# Side-chain swaps in a minibinder against a Pseudomonas aeruginosa protein

Target, from the zonular occludens toxin domain-containing protein of Pseudomonas aeruginosa: RVIITNVRGLTRERIFQVMPETPSSCDVINLDLEDLDDMEKMRTWFMWAPRGAFIIFDETQLIFLKSWREADLKRFDFPDGPEAAKASGRPMGWLDAWTRHRHFNWDIILTTPNIAYIRDDIRM

Starting binder, 65 residues: GLVRITEDGNLEYRQRSADGSAEREVFLLRSERSPFSDRYREKMIRLVAAASVGNLAEALRELAQ

Structure prediction before any mutation:
């Protein structure tokens, strides 16, 4: 099992403190909202996150920008097209990831100061 | 804060800091076959919500009981 989070201070040790039932083999990947490489990992999470991961993103409006247009989202299309995505067990692209994530066994927690800052395709 | 369950079974939660200076909307988008129990997810969303408004240390003490 894997937990992927950018919440500062939400470390493996503190998660085990609150939830000691967490399997000892559970990895916790801590990403830094202020690190450019980590920001890219957060933006592309559905391309690399293991099946069944618990995804936890604080300040979601900074990660998934409401200003992105349809052309900007094409970079999230799975390489080599939909058949390759299906064979890999991955979403075909942006919309597939956010409207069908429950079929890929990801639980997702998102925070924002205001729901109006969140893209419609994420909160639909 | 108030917890609301959407039509899709997702959780919606609003968290305020103790002094009222910060507020966050927190959402759990639930998977069909989560490897994490309902109790685990409930604890996690409460922990994350507290952390998002700067209350992580207090939440660790309260939720670890």
């Amino acid at each position: 099992r894997v937990i992927i989070t950018n919440v500062r201070g939400l470390t493996r040790e503190r998660i085990f403190q609150v939830m000691p039932e967490t399997p000892s083999s559970c990895d916790v990947i801590n990403l830094d909202l202020e690190d450019l490489d980590d920001m890219e990992k957060m933006r592309t999470w559905f391309m690399w996150a293991p099946r069944g991961a618990f995804i936890i993103f604080d300040e979601t409006q900074l990660i998934f920008l409401k200003s992105w247009r349809e052309a900007d989202l094409k970079r999230f299309d799975f390489p080599d097209g939909p058949e390759a995505a299906k064979a890999s067990g991955r979403p075909m692209g942006w919309l597939d990831a956010w409207t069908r994530h429950r079929h890929f066994n990801w639980d997702i927690i998102l925070t924002t100061p205001n729901i109006a800052y969140i893209r419609d395709d994420i909160r639909m | 804060g108030l917890v609301r369950i959407t039509e899709d079974g997702n959780l919606e939660y609003r968290q305020r800091s103790a002094d009222g200076s910060a507020e966050r909307e927190v959402f759990l988008l639930r998977s069909e076959r989560s490897p994490f129990s309902d109790r685990y997810r409930e604890k996690m969303i409460r922990l994350v919500a507290a952390a998002s408004v700067g209350n992580l240390a207090e939440a660790l003490r309260e939720l670890a009981q």

The site centred on the target strand from D107 to T112, which paired with the binder's third strand. The binder's first helix lay over a hydrophobic patch that included target M19, F54, I56 and I109, and the loop connecting that strand and helix ran past target R102, D107 and R1.

All structures and binding effects here came from computation, not measurement. Every swap was made in the binder, and each candidate was compared with the best design up to that point, called the reference.

## 1. R33->E

Binder R33, in the connecting loop, only grazed target N105. Under R33->E, the predicted interaction with the target was essentially unaffected, and the starting design remained the reference.

E33 brushed N105 just as lightly. The charge reversal probably mattered little because neither side chain had a charged partner on the target.

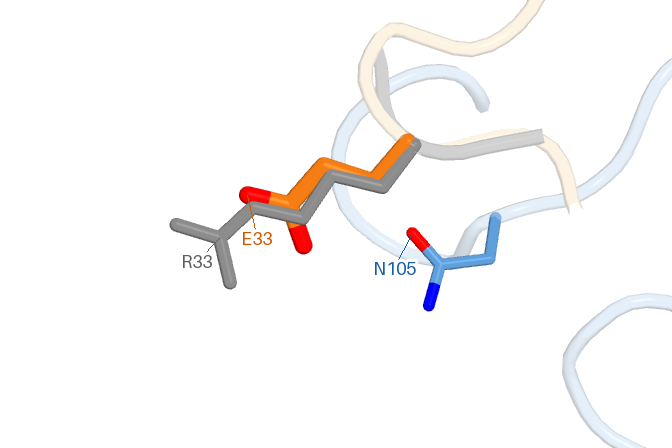
R33->E beside target N105, with the old side chain in gray, the new one in orange and target residues in blue. Only one of the repeated predictions is pictured each time, with dashes for its possible hydrogen bonds; the description keeps to bonds found in a majority of the models.

## 2. R24->F, E25->D, F36->Y

On the binder's third strand, R24 formed a salt bridge with target E59 and rested on T112 and P113, while E25 paired its backbone with target T112 and touched N114. Binder F36, in the loop, lay against target R1 and F54. As far as predicted binding went, this set was detrimental, and it was dropped.

F24 kept only the P113 contact. D25 held its backbone pairing and traded N114 for a hydrogen bond to the backbone of target I115, and Y36 retained F54 but lost R1. The missing salt bridge was a plausible cost, though no swap was tested alone.

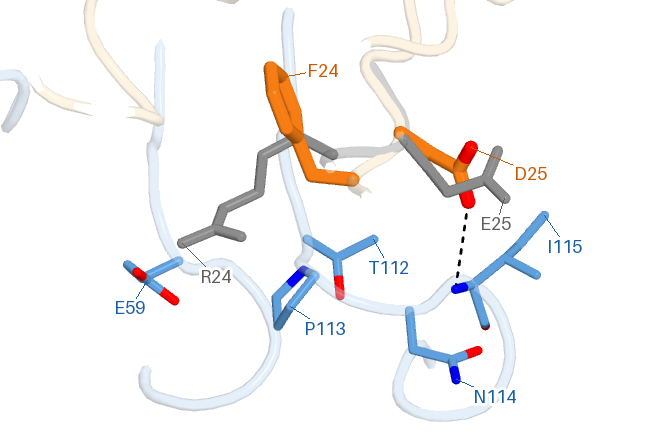
E25->D and R24->F with target E59, T112, P113, N114 and I115.

## 3. L28->F, S31->G, L63->V

Binder L28 sat against target F54 and I109, S31 hydrogen-bonded to target D107 and touched N105 and W106, and L63 hardly reached target V18. Modelled engagement of the target persisted about unchanged, so the reference stood.

F28 contacted target F54 and D107, and V63 met V18 and M19. G31 gave up the serine's side-chain hydrogen bond but bonded through its backbone to target W106 and D107. Gains and losses may have cancelled.

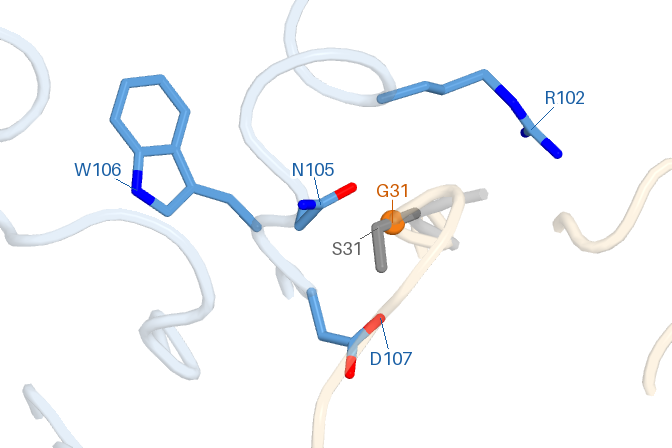
S31->G with target R102, N105, W106 and D107.

## 4. R33->N

This swap put a small, neutral amide where binder R33 skimmed target N105. Predicted binding under R33->N was preserved, with no change of reference.

N33 made the same marginal contact. Positive, negative and neutral side chains had now fared alike, suggesting that this position contributed little.

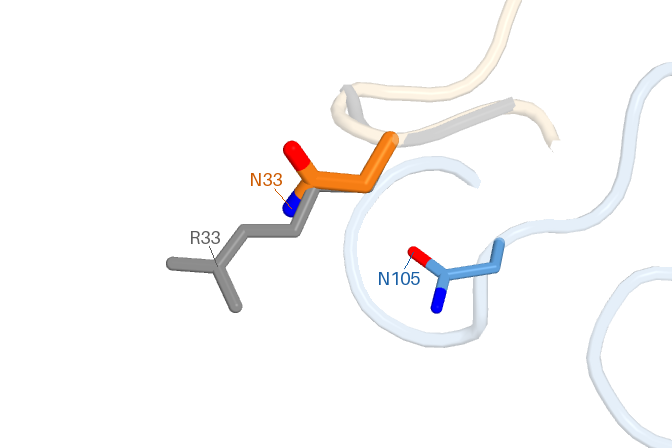
R33->N next to target N105.

## 5. N10->D, F27->L, I45->L

Binder N10, on the second strand, had no persistent target contact. F27 paired its backbone with target L110 and leaned on I115, and I45, in the first helix, touched target I109. The computed verdict was stabilizing for binding, and this candidate became the reference, carrying all three swaps forward.

D10 formed a salt bridge with target R102, while L27 and L45 kept their predecessors' contacts. The backbone of binder R30 also gained a hydrogen bond to R102. Placing a carboxylate beside that arginine was the most obvious explanation, but the two hydrophobic swaps could have shared the credit.

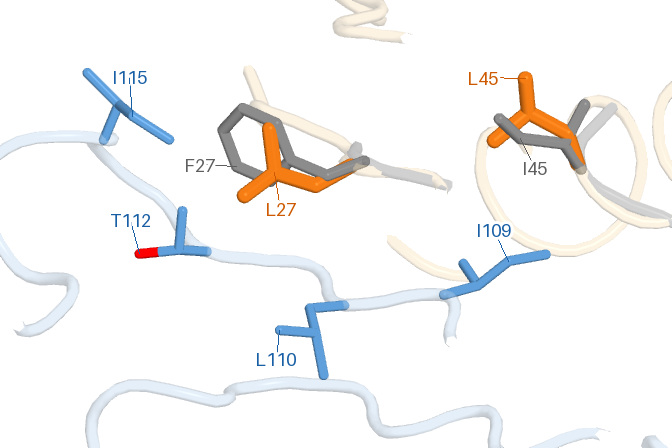
F27->L and I45->L with target I109, L110, T112 and I115.

## 6. R33->N

In the new reference, binder R33 lay just within reach of target R102 and N105. For the R33->N candidate, the prediction was that binding probably stayed the same, and it was not adopted.

N33 kept only the faint N105 contact. Even with D10 now engaging target R102, position 33 seemed peripheral.

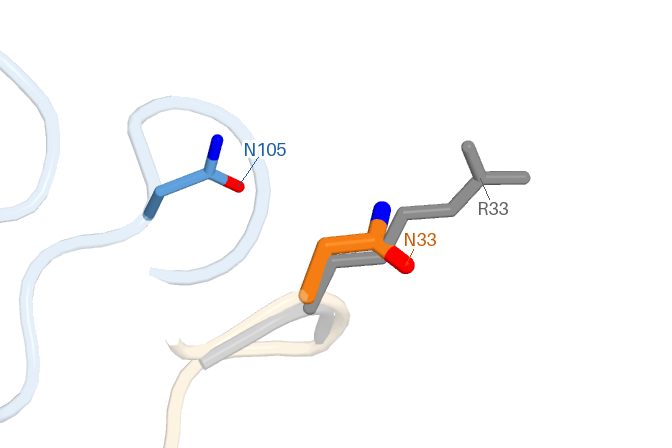
R33->N with target N105.

## 7. E12->W

Binder E12 sat on the second strand without a lasting target contact. Under E12->W, interaction with the target was predicted to be strongly disfavoured, and the swap was discarded.

The candidate could not be placed reliably on the target, so there were no new contacts to explain the result. The bulky indole may have crowded the interface, or losing the acid may have mattered in itself.

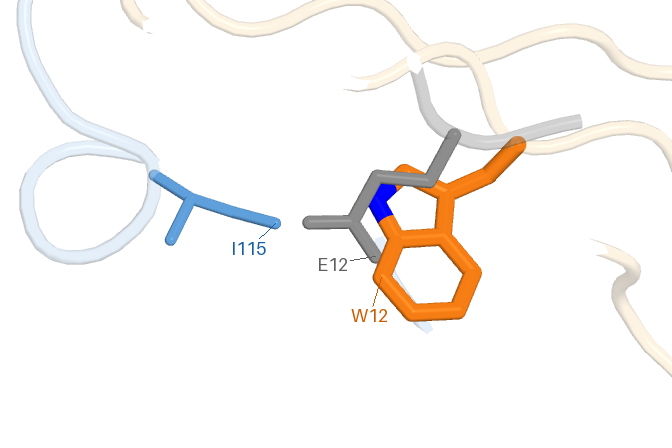
E12->W near target I115.

## 8. D8->E, L27->N, L56->H

Binder D8 lay against target R102 and formed a salt bridge with it. L27 paired with target L110 and covered I115, and L56, in the second helix, touched target G9. For modelled binding, the combination was detrimental, and the reference was kept.

E8 held only a backbone hydrogen bond to R102. N27 preserved the strand pairing but lost I115, and H56 left G9 and barely reached target R14. Each swap gave something up, so the cost could have come from the salt bridge, from polar groups replacing leucines, or from both.

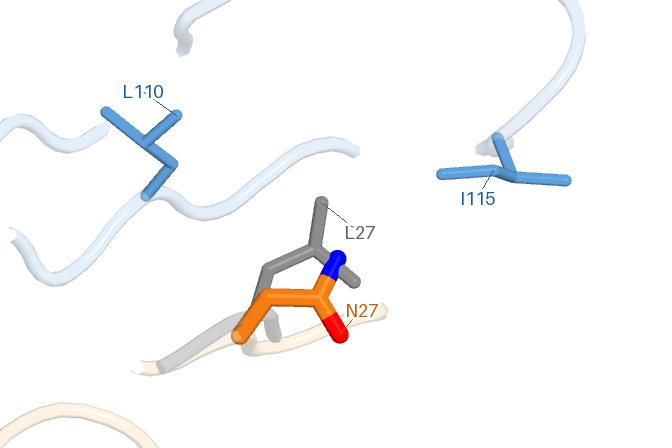
L27->N with target L110 and I115.

## 9. N55->E

Binder N55, in the second helix, made no regular contact with the target. Predicted engagement intensified with N55->E, and this candidate became the reference.

E55 had no regular contact either, so the contacts did not explain the gain. Glutamate generally suits a helix better than asparagine and may have steadied the binder, though a longer-range charge effect was also possible.

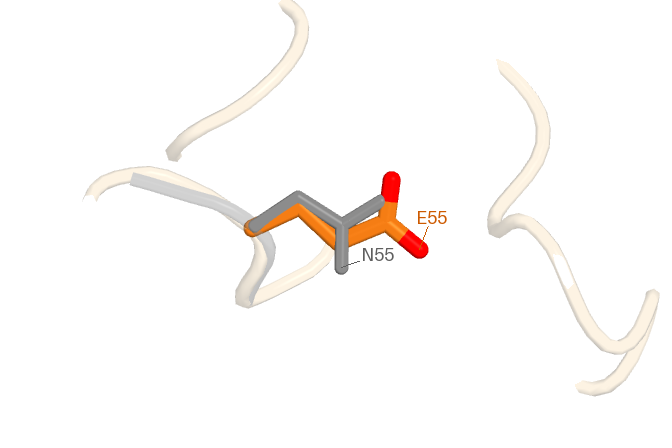
N55->E, with no target residue close enough to be drawn.

## 10. R24->E, E25->D, L45->V

Binder R24 supplied the salt bridge to target E59, E25 paired with target T112 and touched N114 and I115, and L45 rested on target I109. Binding under these swaps was predicted to be severely impaired, and none was kept.

No dependable binding arrangement emerged. E24 would have faced target E59 with a like charge, and valine is shorter than leucine and less suited to a helix. Candidate 2 had also removed R24 and introduced D25, so the two setbacks could not separate those swaps.

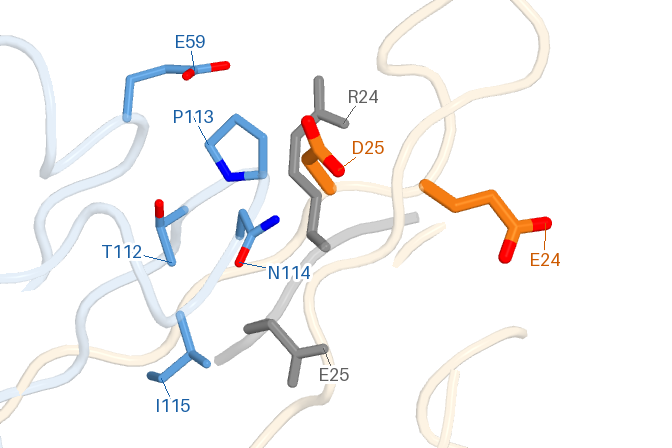
E25->D and R24->E laid onto the earlier design's pose, with target E59, T112, P113, N114 and I115.

## 11. E12->F, L27->F, M44->F

Binder E12 had no stable partner, L27 met target L110 and I115, and M44 nestled among target I15, M19, F54, I56 and I109. The modelled verdict was strongly destabilizing for binding, leaving the reference in place.

The placement on the target was too uncertain to read contacts from. F27 had been accommodated in the starting design, which made it the least likely cause. An aromatic at position 12 had already fared badly alone, and a rigid ring might also have fitted poorly where flexible M44 sat.

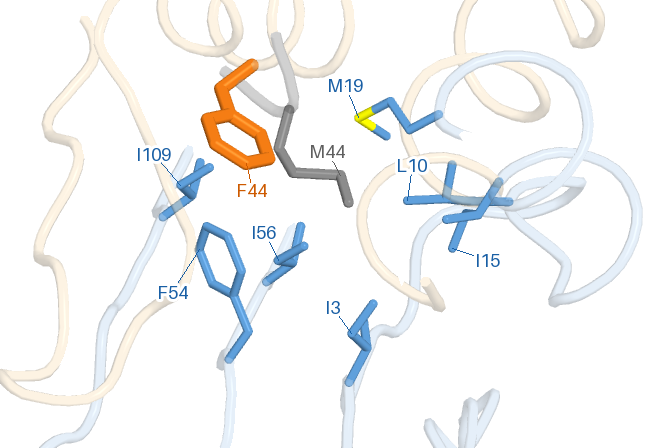
M44->F laid onto the earlier design's pose, with target I3, L10, I15, M19, F54, I56 and I109.

## 12. R24->E, L29->F, R41->E

Binder R24 and R41 formed salt bridges with target E59 and D107, respectively. L29 touched target W98 and I108 and paired with the I108 backbone. For this candidate, predicted binding deteriorated sharply, and it was set aside.

Again there was no trustworthy model of the complex. Turning both salt bridges into acid-acid pairs seemed a likely cause, although the effect of F29 remained unknown.

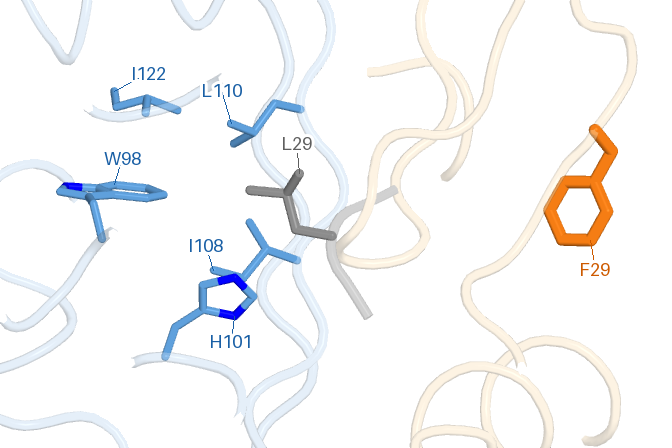
L29->F laid onto the earlier design's pose, with target W98, H101, I108, L110 and I122.

## 13. L29->R, P35->W, L60->M

Binder L29 lay against target W98 and I108, P35 touched target R1 and G52 and made a backbone hydrogen bond to R1, and L60 met target R14 and V18. Under these swaps, the computed interaction was about the same, so the reference held.

R29 kept the strand pairing and hydrogen-bonded to target H101 and the backbones of W98, I122 and M124, though it came close to the like charge of R102. W35 retained the packing without the hydrogen bond, and M60 added target Q17. The arginine's polar contacts may have made up for the leucine's lost packing.

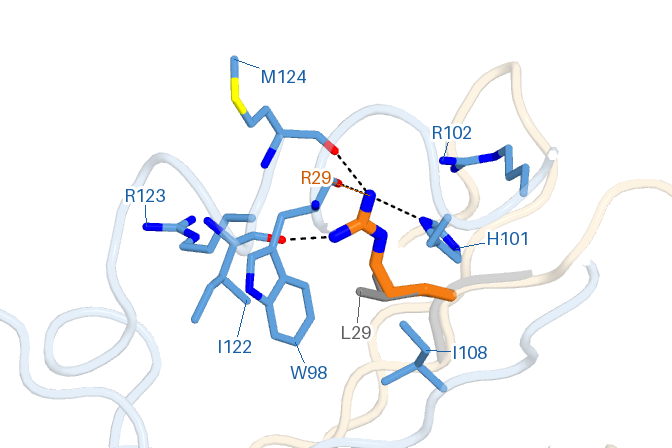
L29->R with target W98, H101, R102, I108, I122, R123 and M124.

## 14. F36->E

Binder F36 reached from the loop to target R1 and F54. As far as predicted binding went, F36->E was highly detrimental, and it was not retained.

E36 found no consistent partner, despite the opposite charge of target R1. Elsewhere, binder D8 lost its salt bridge with target R102 and L27 lost target I115, while binder R4 and E12 approached target R123. The ring probably anchored the loop on the hydrophobic patch, and without it the binder appeared to shift.

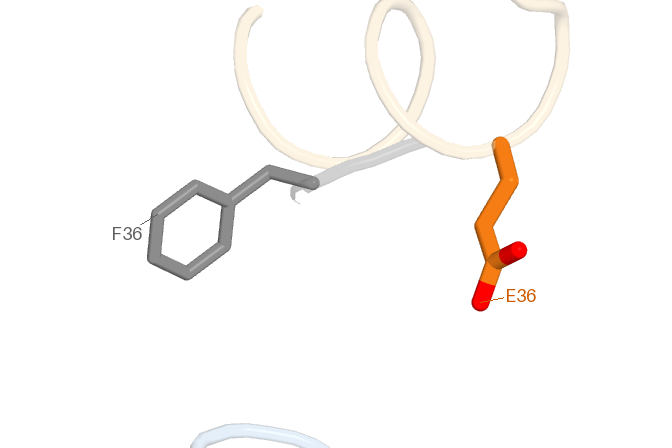
F36->E with the old binder laid onto the new pose, and no target residue close enough to be drawn.

## 15. S34->Y

Binder S34 hydrogen-bonded to target D107. Modelled engagement waned greatly with S34->Y, and the reference was unchanged.

Y34 made no sustained target contact, and the salt bridge from binder D8 to target R102 disappeared too. Tyrosine also carries a hydroxyl, but presumably held it too far from the backbone to replace serine's.

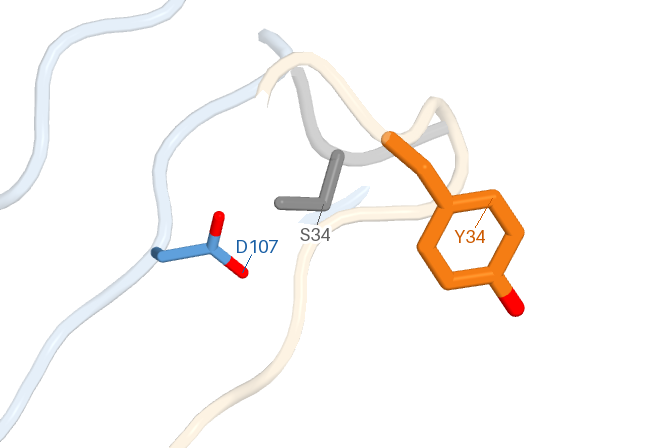
S34->Y with target D107.

## 16. D10->Y, L29->G, L60->K

Binder D10 formed a salt bridge with target R102, L29 lay on target W98 and I108, and L60 touched target R14 and V18. Predicted binding under this set was heavily impaired, and it was dropped.

Y10 hydrogen-bonded to target H101, but both D10's and D8's salt bridges to R102 were gone. G29 kept only its backbone pairing, and K60 brought a positive charge near target R14. Any of these could have contributed.

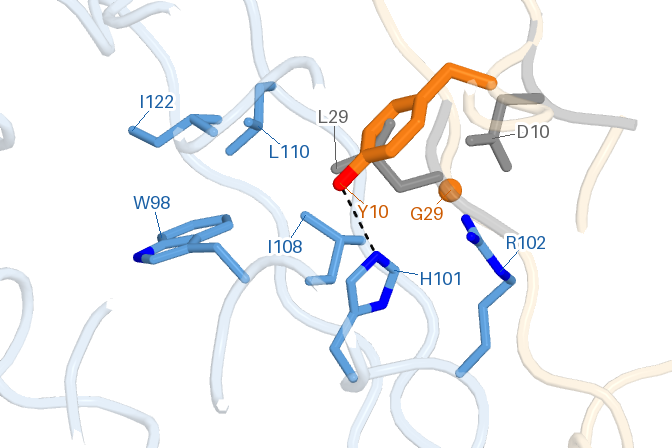
L29->G and D10->Y with target W98, H101, R102, I108, L110 and I122.

## What this target wanted from a binder

Candidate 9 was the best overall, carrying N10->D, F27->L, I45->L and N55->E. It was predicted to bind far better than the starting design, with a confidently modelled interface.

Its sequence: GLVRITEDGDLEYRQRSADGSAEREVLLLRSERSPFSDRYREKMLRLVAAASVGELAEALRELAQ

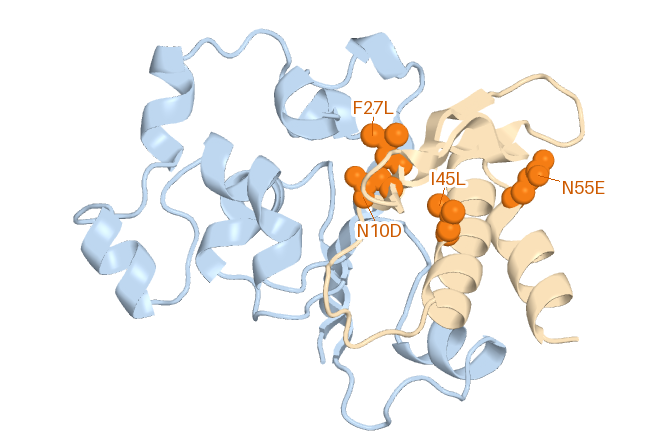
The whole final complex, with the target in pale blue, the binder in pale orange and the side chains that differ from the start as orange spheres.

The predictions favoured a binder strand paired through positions 25, 27 and 29 with target T112, L110 and I108, with leucine or phenylalanine at 27 covering target I115. Beside it, binder Y40, M44, L45 and V48 supplied hydrophobic packing on the patch around target F54 and I109. Position 29 accepted leucine or, alongside other swaps, arginine.

Around that core, the favoured design matched charges: binder D8 and D10 against target R102, R24 against E59, and R41 against D107. Most of the evidence for these pairs came from combined swaps. Single swaps supported a small hydrogen-bonding serine at binder 34, a hydrophobic ring at 36 and glutamate at 55, while position 33 accepted every polar residue tried.

The predictions argued against a large aromatic at binder 12 or 34 and an acid at 36. With less certainty, they also disfavoured like charges facing target E59, D107 or R14, a polar residue at binder 27, and glycine at 29.